# Side-chain swaps in a nanobody against a DUF190 protein

A lysine on one of the target's helices meets this nanobody with both its charged tip and its backbone. The target is a DUF190 domain-containing protein from the Terrabacteria group. However plausible they look, the structures and binding effects described here are computed, not measured.

Target sequence: MSDGLRLTAFVSDSDLWHHKPVYHEIVRRAQKAGLAGASAFRGIEGYGATGRIHTTRILSLADELPTIVIIVDTRAKIEAFLPQLDELIPGGLATLEPVEILHFSAARQRRAM

Starting nanobody: DVQLVESGGGLVQPGGSLRLSCAASGFTFSSALMVWFRQAPGKEREFIGMINKSTGKTYYADSEKGRFTISRDNSKNTLYLQMNSLRPEDTAVYYCAALIVDDSDDVPGGLYWGQGTLVTVSS

Structure prediction before any mutation:
Amino acid sequence: MSDGLRLTAFVSDSDLWHHKPVYHEIVRRAQKAGLAGASAFRGIEGYGATGRIHTTRILSLADELPTIVIIVDTRAKIEAFLPQLDELIPGGLATLEPVEILHFSAARQRRAM
Amino acid sequence: DVQLVESGGGLVQPGGSLRLSCAASGFTFSSALMVWFRQAPGKEREFIGMINKSTGKTYYADSEKGRFTISRDNSKNTLYLQMNSLRPEDTAVYYCAALIVDDSDDVPGGLYWGQGTLVTVSS
């Protein structure tokens, strides 16, 4: 077991970075930085800094849906990634939560030993 | 070939100062995000700080606020870490890293590491 951080970035599915979705760029940069993984989840309803609710239940509001990106890794790797989020979501919201990381891969340890 | 070579490590007394250098080659230095890490014996690798490629904006781990300063000299392809008010718990191998976000034909994107330089803070 090891200590880690859960990073949660809050974006809109319509936010763009150089003509591509920001959630995709976050995942791509996490991969390049060697983070253990990143997952994007699309919300069905929410609001952000504008205060306007976006929802799949009402067609005229089914754009700009909330999307969260979750990354879990060691404190060092998460901390090194935060400046990239500052660039990608300026003025945006992200949260950090301490977590205990469990690895279910005992077979690699036995073979290496 | 991406190469990062740290230097400037050594023995220093508590309360002293030390400047580390990281000489970079084999990639466009001004386009990489440059990072300092350290690892003390028996401990996990620890993020120290980072400097953005285009803005020169610096980011530091909360634990290092006010004692360490990161800078870069793009004309010399060199990253620096100025460490002040050193303490015995700062004893570690210090690593330079380059994060290259976009692929090129000659340099794949990714995180590249130096070999490290040892800093010992002791009487």
């Amino acid at each position: 077991m090891s200590d880690g951080l859960r990073l949660t970035a809050f974006v809109s599915d319509s936010d763009l970075w150089h003509h591509k979705p920001v959630y995709h760029e976050i995942v791509r940069r996490a991969q390049k930085a060697g983070l253990a993984g990143a997952s994007a989840f699309r919300g069905i309803e929410g609001y952000g800094a504008t205060g306007r609710i976006h929802t799949t239940r009402i067609l005229s509001l089914a754009d700009e849906l909330p999307t969260i990106v979750i990354i879990v890794d060691t404190r060092a790797k998460i901390e090194a990634f935060l400046p990239q989020l500052d660039e990608l979501i300026p003025g945006g919201l992200a949260t950090l939560e301490p977590v205990e990381i469990l690895h279910f891969s005992a077979a690699r340890q036995r073979r290496a030993m | 070939d991406v190469q990062l070579v740290e230097s400037g490590g050594g023995l220093v007394q508590p309360g002293g100062s030390l400047r580390l250098s990281c000489a970079a080659s084999g990639f466009t230095f001004s386009s990489a995000l440059m990072v300092w890490f350290r690892q003390a014996p028996g401990k996990e690798r620890e993020f120290i700080g980072m400097i953005n490629k285009s803005t020169g904006k610096t980011y530091y781990a909360d634990s290092e606020k006010g004692r360490f300063t990161i800078s870069r000299d793009n004309s010399k392809n060199t990253l620096y870490l100025q460490m002040n008010s050193l303490r015995p718990e700062d004893t570690a191998v210090y690593y330079c890293a380059a994060l290259i976000v976009d692929d090129s034909d000659d340099v794949p994107g990714g995180l590249y590491w130096g070999q490290g330089t040892l800093v010992t803070v002791s009487s």

Numbering is sequential along each chain, rather than by an antibody scheme. The lysine is target K32, which forms a salt bridge with binder D103 and a backbone hydrogen bond with binder L111, both in CDR3. The binder's CDR1 meets target Q84, its CDR2 covers target P83 and D86, and its framework rests against target A76, E79 and A80. Every swap is made in the binder, on the best design so far.

## L33N and V101E

With L33N in CDR1 and V101E in CDR3, the variant ranks higher than the start, and both swaps carry forward. Binder N33 only grazes target Q84, where leucine packs. Binder E101 trades valine's contacts with target R28 and R29 for K32 and A33. The pose shifts, loosening the framework's hold on target A76 and A80. This variant alone cannot assign credit.

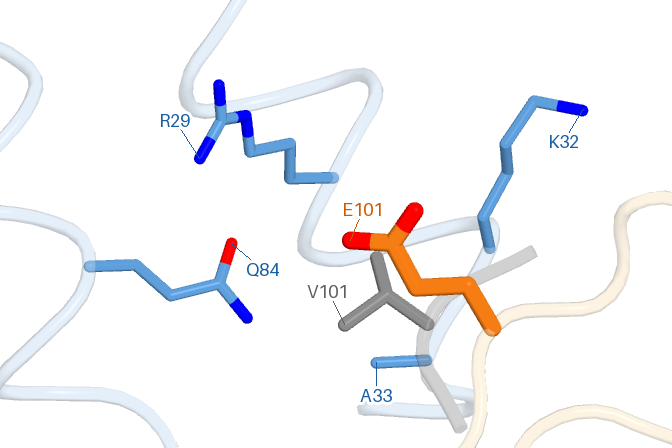
V101E near target R29, K32, A33 and Q84 (blue), with the old side chain gray, the new orange and the old binder overlaid on the new pose. Here and below, any dashes link polar atoms that lie close in one sampled model; only those that persist from model to model count as bonds in the text.

## I100W and D103W

The CDR3 swaps I100W and D103W leave predicted binding about the same, so neither is kept. Binder position 100 stays marginal, while W103 replaces the salt bridge with packing against target R28, R29 and K32. Aromatic contact with these long side chains may offset the lost charge pair.

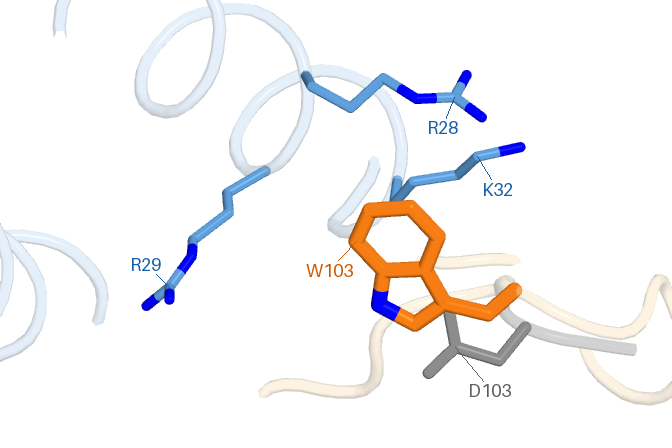
D103W with target R28, R29 and K32.

## G110N

G110N in CDR3 is predicted to bind far more weakly and is dropped. The glycine shares a backbone hydrogen bond with target A33, whereas the variant has no reliable pose. The loop may need glycine's small size or unusual backbone freedom.

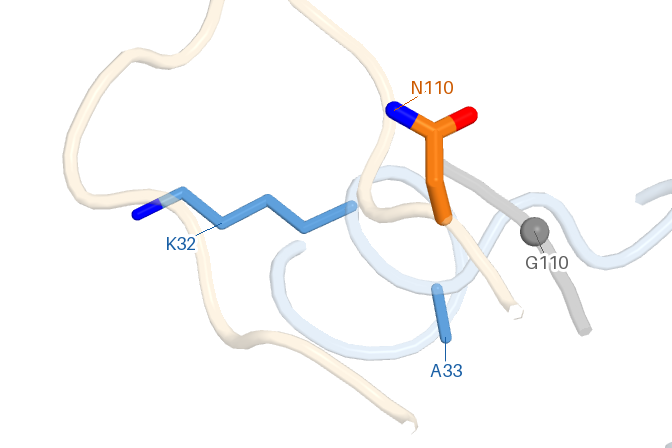
G110N with target K32 and A33.

## G109I

Next door, G109I ranks far lower and is discarded. The glycine just brushes target K32, A33 and G34, yet with isoleucine the binder's placement becomes uncertain. Such light contacts do not explain the loss, which may reflect loop shape.

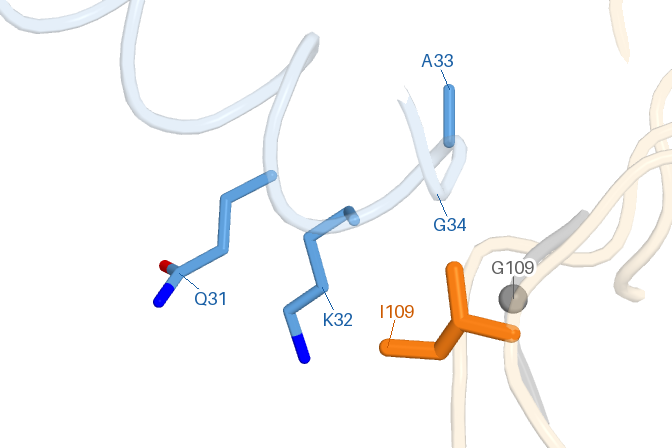
G109I with target Q31, K32, A33 and G34.

## Y59V

Y59V in CDR2 is expected to hurt binding, so tyrosine stays. It lies against target P83 and D86 and hydrogen-bonds to the latter. Valine retains only the proline contact, suggesting that tyrosine's reach and hydroxyl suit this partly acidic patch.

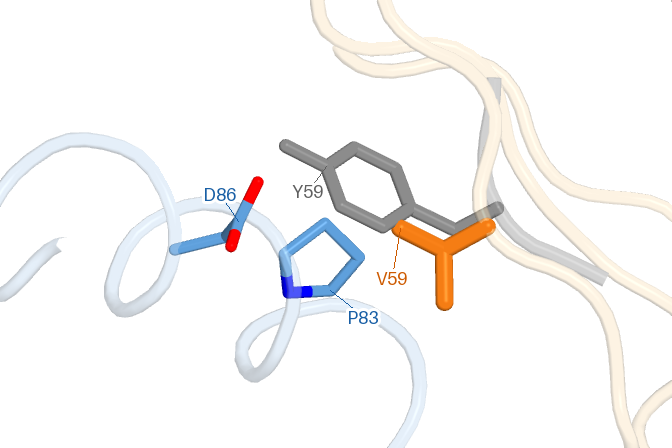
Y59V with target P83 and D86.

## E101V

With E101V in CDR3, predicted binding is stronger, making this the best design so far. Leaving glutamate's contacts with target K32 and A33, valine regains its backbone hydrogen bond to target R28 and packing against R29. The pose shifts, restoring the lost framework contacts of binder F37 and F47.

Only L33N now separates this design from the start, so it apparently accounts for the first variant's gain, though its contacts do not show why. A favorable pair can hide an unfavorable swap.

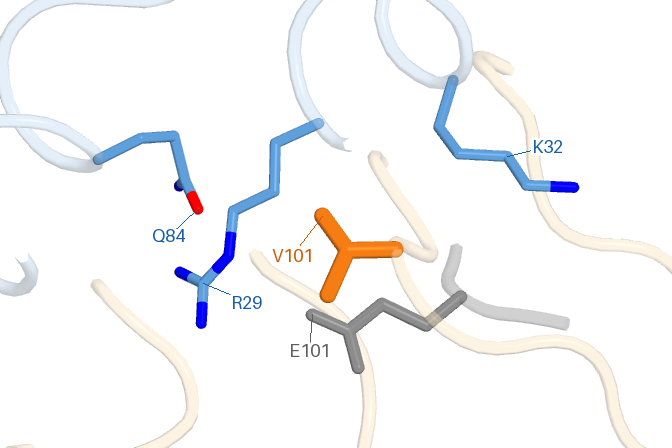
E101V with target R29, K32 and Q84, the old binder overlaid on the new pose.

## V35I and G109R

Combining V35I in CDR1 with G109R in CDR3 makes predicted binding far weaker, and neither stays. Binder V35 and G109 only skim target A80 and K32, respectively, and the variant finds no dependable pose. Losing the glycine is a plausible cause, but the swaps are not separated.

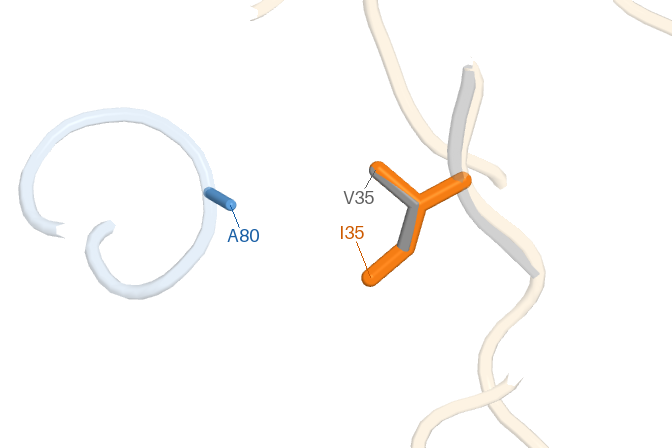
V35I near target A80, the variant overlaid on the earlier pose.

## G110Y

The CDR3 variant G110Y ranks far lower and is set aside. The glycine now merely grazes target K32, yet tyrosine leaves the pose unresolved. With both an amide and an aromatic ring disfavored, glycine itself seems to matter.

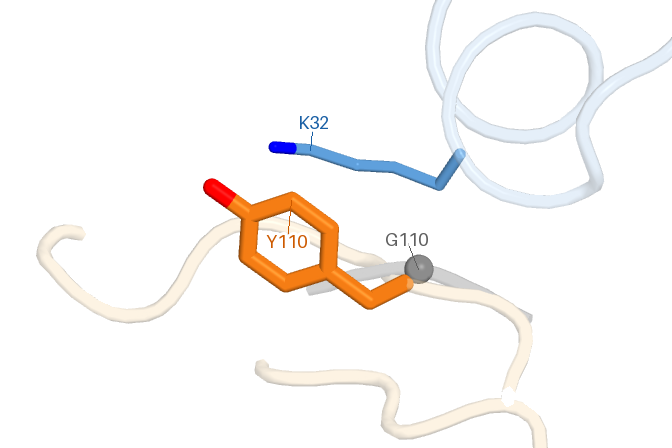
G110Y near target K32, the variant overlaid on the earlier pose.

## L111I

L111I in CDR3 ranks about level, so leucine remains. Isoleucine loses the packing against target A33 but preserves the backbone hydrogen bond with target K32. That bond needs no particular side chain, which may explain the tolerance.

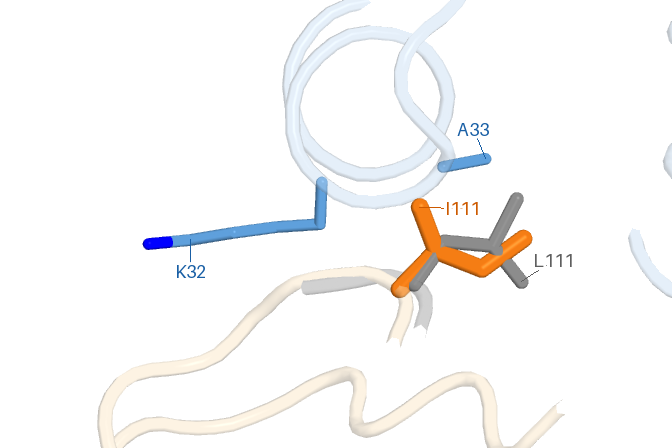
L111I with target K32 and A33.

## N33Y and T55G

With N33Y in CDR1 and T55G in CDR2, the nanobody is predicted to bind more tightly, and both swaps are kept. Where asparagine hardly reaches target Q84, tyrosine rests against it and hydrogen-bonds to target R29 and E87. Binder position 55 makes no lasting contact either way. The contacts suggest a role for tyrosine, but an indirect contribution from glycine remains possible.

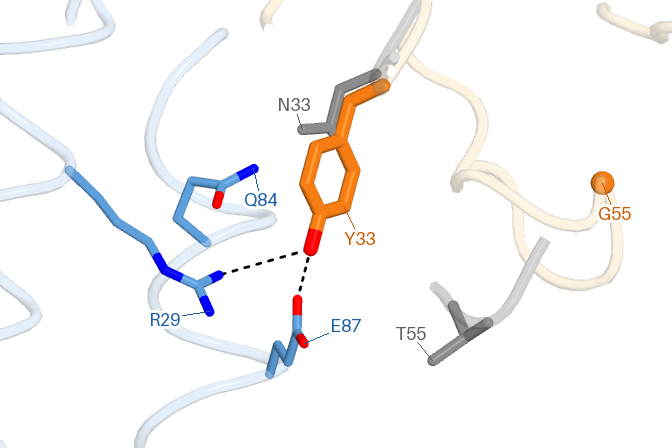
N33Y and T55G with target R29, Q84 and E87.

## G109W

G109W in CDR3 is predicted to bind far worse and is rejected. Glycine's faint contact with target K32 gives way to an uncertain pose. As with isoleucine, the loop may be unable to accommodate a side chain here.

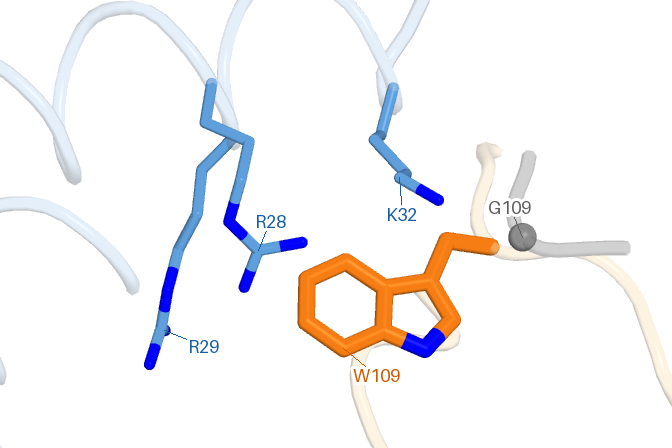
G109W with target R28, R29 and K32.

## L99G

Predicted binding is far weaker with L99G in CDR3, so leucine stays. It nestles against target A33 and Q84, and without it the binder cannot be placed reliably. Glycine probably leaves a gap and may loosen the loop's base.

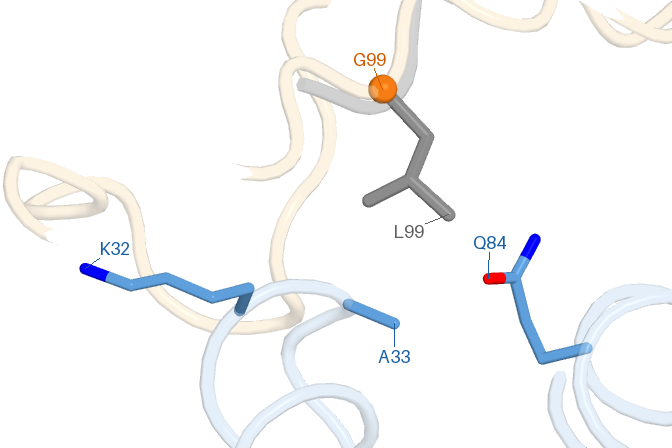
L99G with target K32, A33 and Q84, the variant overlaid on the earlier pose.

## L99D

At the same position, L99D ranks far lower and is dropped. No trustworthy pose emerges. Aspartate is a poor substitute for leucine's nonpolar contact with target A33 and Q84, and burying its charge would probably be costly.

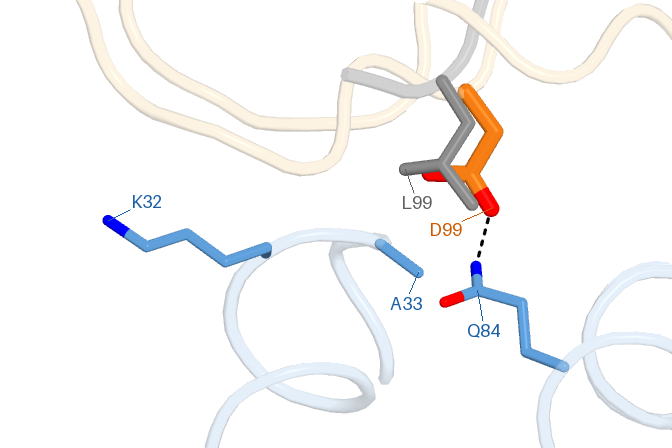
L99D with target K32, A33 and Q84.

## Y33H

Y33H in CDR1 is expected to hurt binding greatly and is not kept. The pose becomes uncertain, perhaps because the shorter histidine cannot span target R29 and E87 as tyrosine does. This lone swap shows that binder Y33 matters to the prediction.

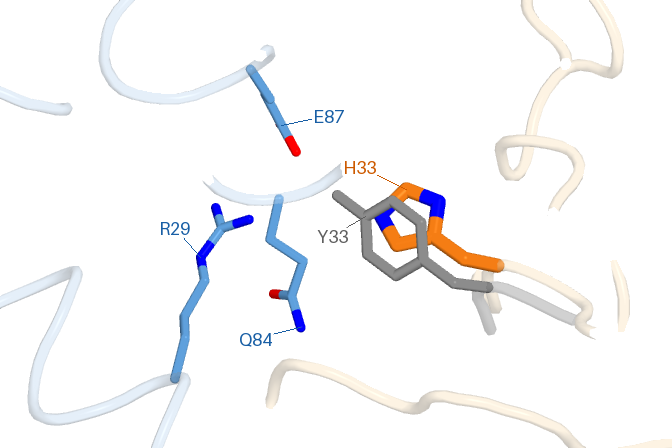
Y33H with target R29, Q84 and E87.

## M50A and G109P

Together, M50A in CDR2 and G109P in CDR3 rank far lower and are discarded. Binder A50 keeps methionine's contact with target P83, while P109 exchanges a light touch on target K32 for packing against A33 and G34. The shifted pose gains other packing but loses framework contacts and the bond from binder Y33 to target E87. Either swap could be responsible.

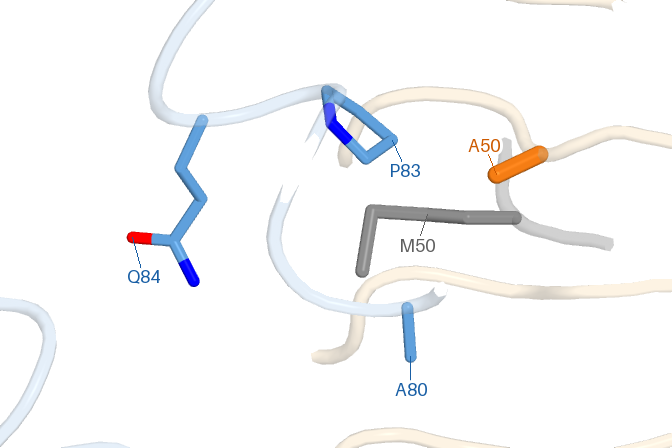
M50A with target A80, P83 and Q84.

## L99F and G109Q

The CDR3 pair L99F and G109Q is predicted to bind much more weakly, so neither carries forward. Binder F99 adds target F81 to leucine's contacts, and Q109 lies against target K32 and hydrogen-bonds to R28. However, target R28 loses its bond to binder V101 and trades its salt bridge with binder D102 for a backbone hydrogen bond. Binder D103 also approaches the like-charged target E25. These costs may outweigh the added contacts.

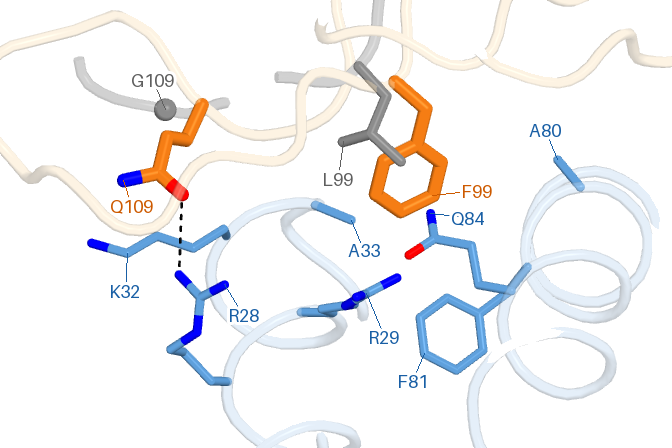
L99F and G109Q with target R28, R29, K32, A33, A80, F81 and Q84.

## Y33N and K57R

With Y33N in CDR1 and K57R in CDR2, the variant ranks far lower and is set aside. Binder R57 preserves the salt bridge with target D86, but N33 loses tyrosine's hydrogen bonds and scarcely meets target Q84. The pose shifts, pulling binder F47 off target A76 and A80. Losing tyrosine is the likelier cause, though K57R is untested alone.

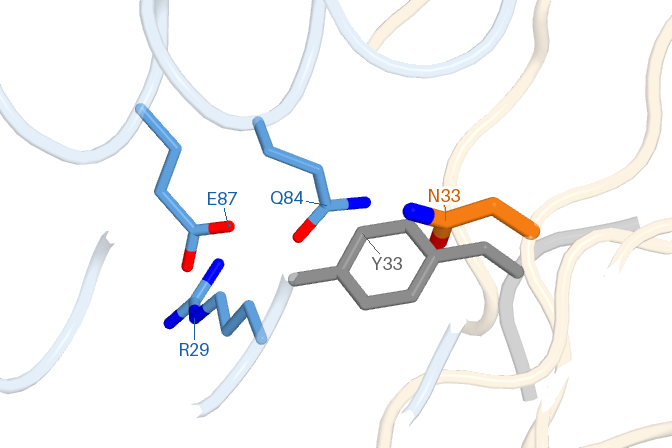
Y33N with target R29, Q84 and E87.

## What this target wants from a binder

The best design overall comes from the N33Y and T55G variant. It differs from the start by L33Y and T55G and is predicted to bind far better, with a confidently modelled interface.

Final nanobody: DVQLVESGGGLVQPGGSLRLSCAASGFTFSSAYMVWFRQAPGKEREFIGMINKSGGKTYYADSEKGRFTISRDNSKNTLYLQMNSLRPEDTAVYYCAALIVDDSDDVPGGLYWGQGTLVTVSS

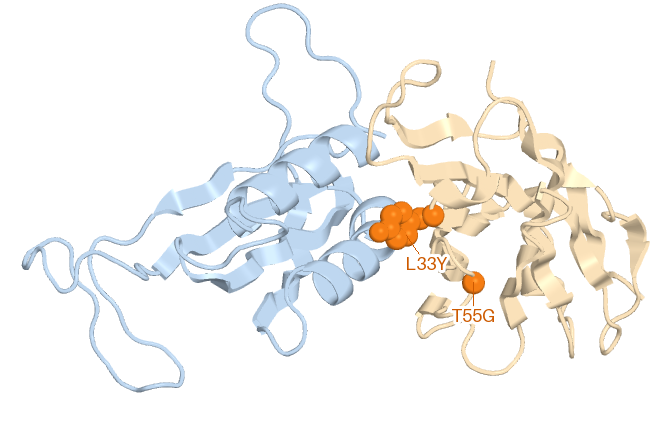
The final complex, with the target pale blue, the binder pale orange and the side chains that differ from the start as orange spheres.

The predictions favor tyrosine at binder positions 33 and 59, where it combines packing with hydrogen bonds, the former to target R29 and E87 and the latter to target D86. They also favor nonpolar residues in CDR3: binder L99 against target A33 and Q84, and binder V101 against target R29. Binder F37 and F47 cover target A76 and A80, and binder M50 covers target P83, although none is tested alone.

Complementary charges complete the modelled interface, with binder K57, D102 and D103 pairing with target D86, R28 and K32, respectively. There is some latitude, since tryptophan appears tolerated at binder position 103 and isoleucine at 111.

The predictions disfavor shortening either tyrosine, putting glycine or aspartate at binder position 99, and putting glutamate at 101, despite the basic target residues nearby. They consistently favor leaving binder G109 and G110 alone: these residues hardly touch the target in the final design, yet every variant that replaces either ranks far lower.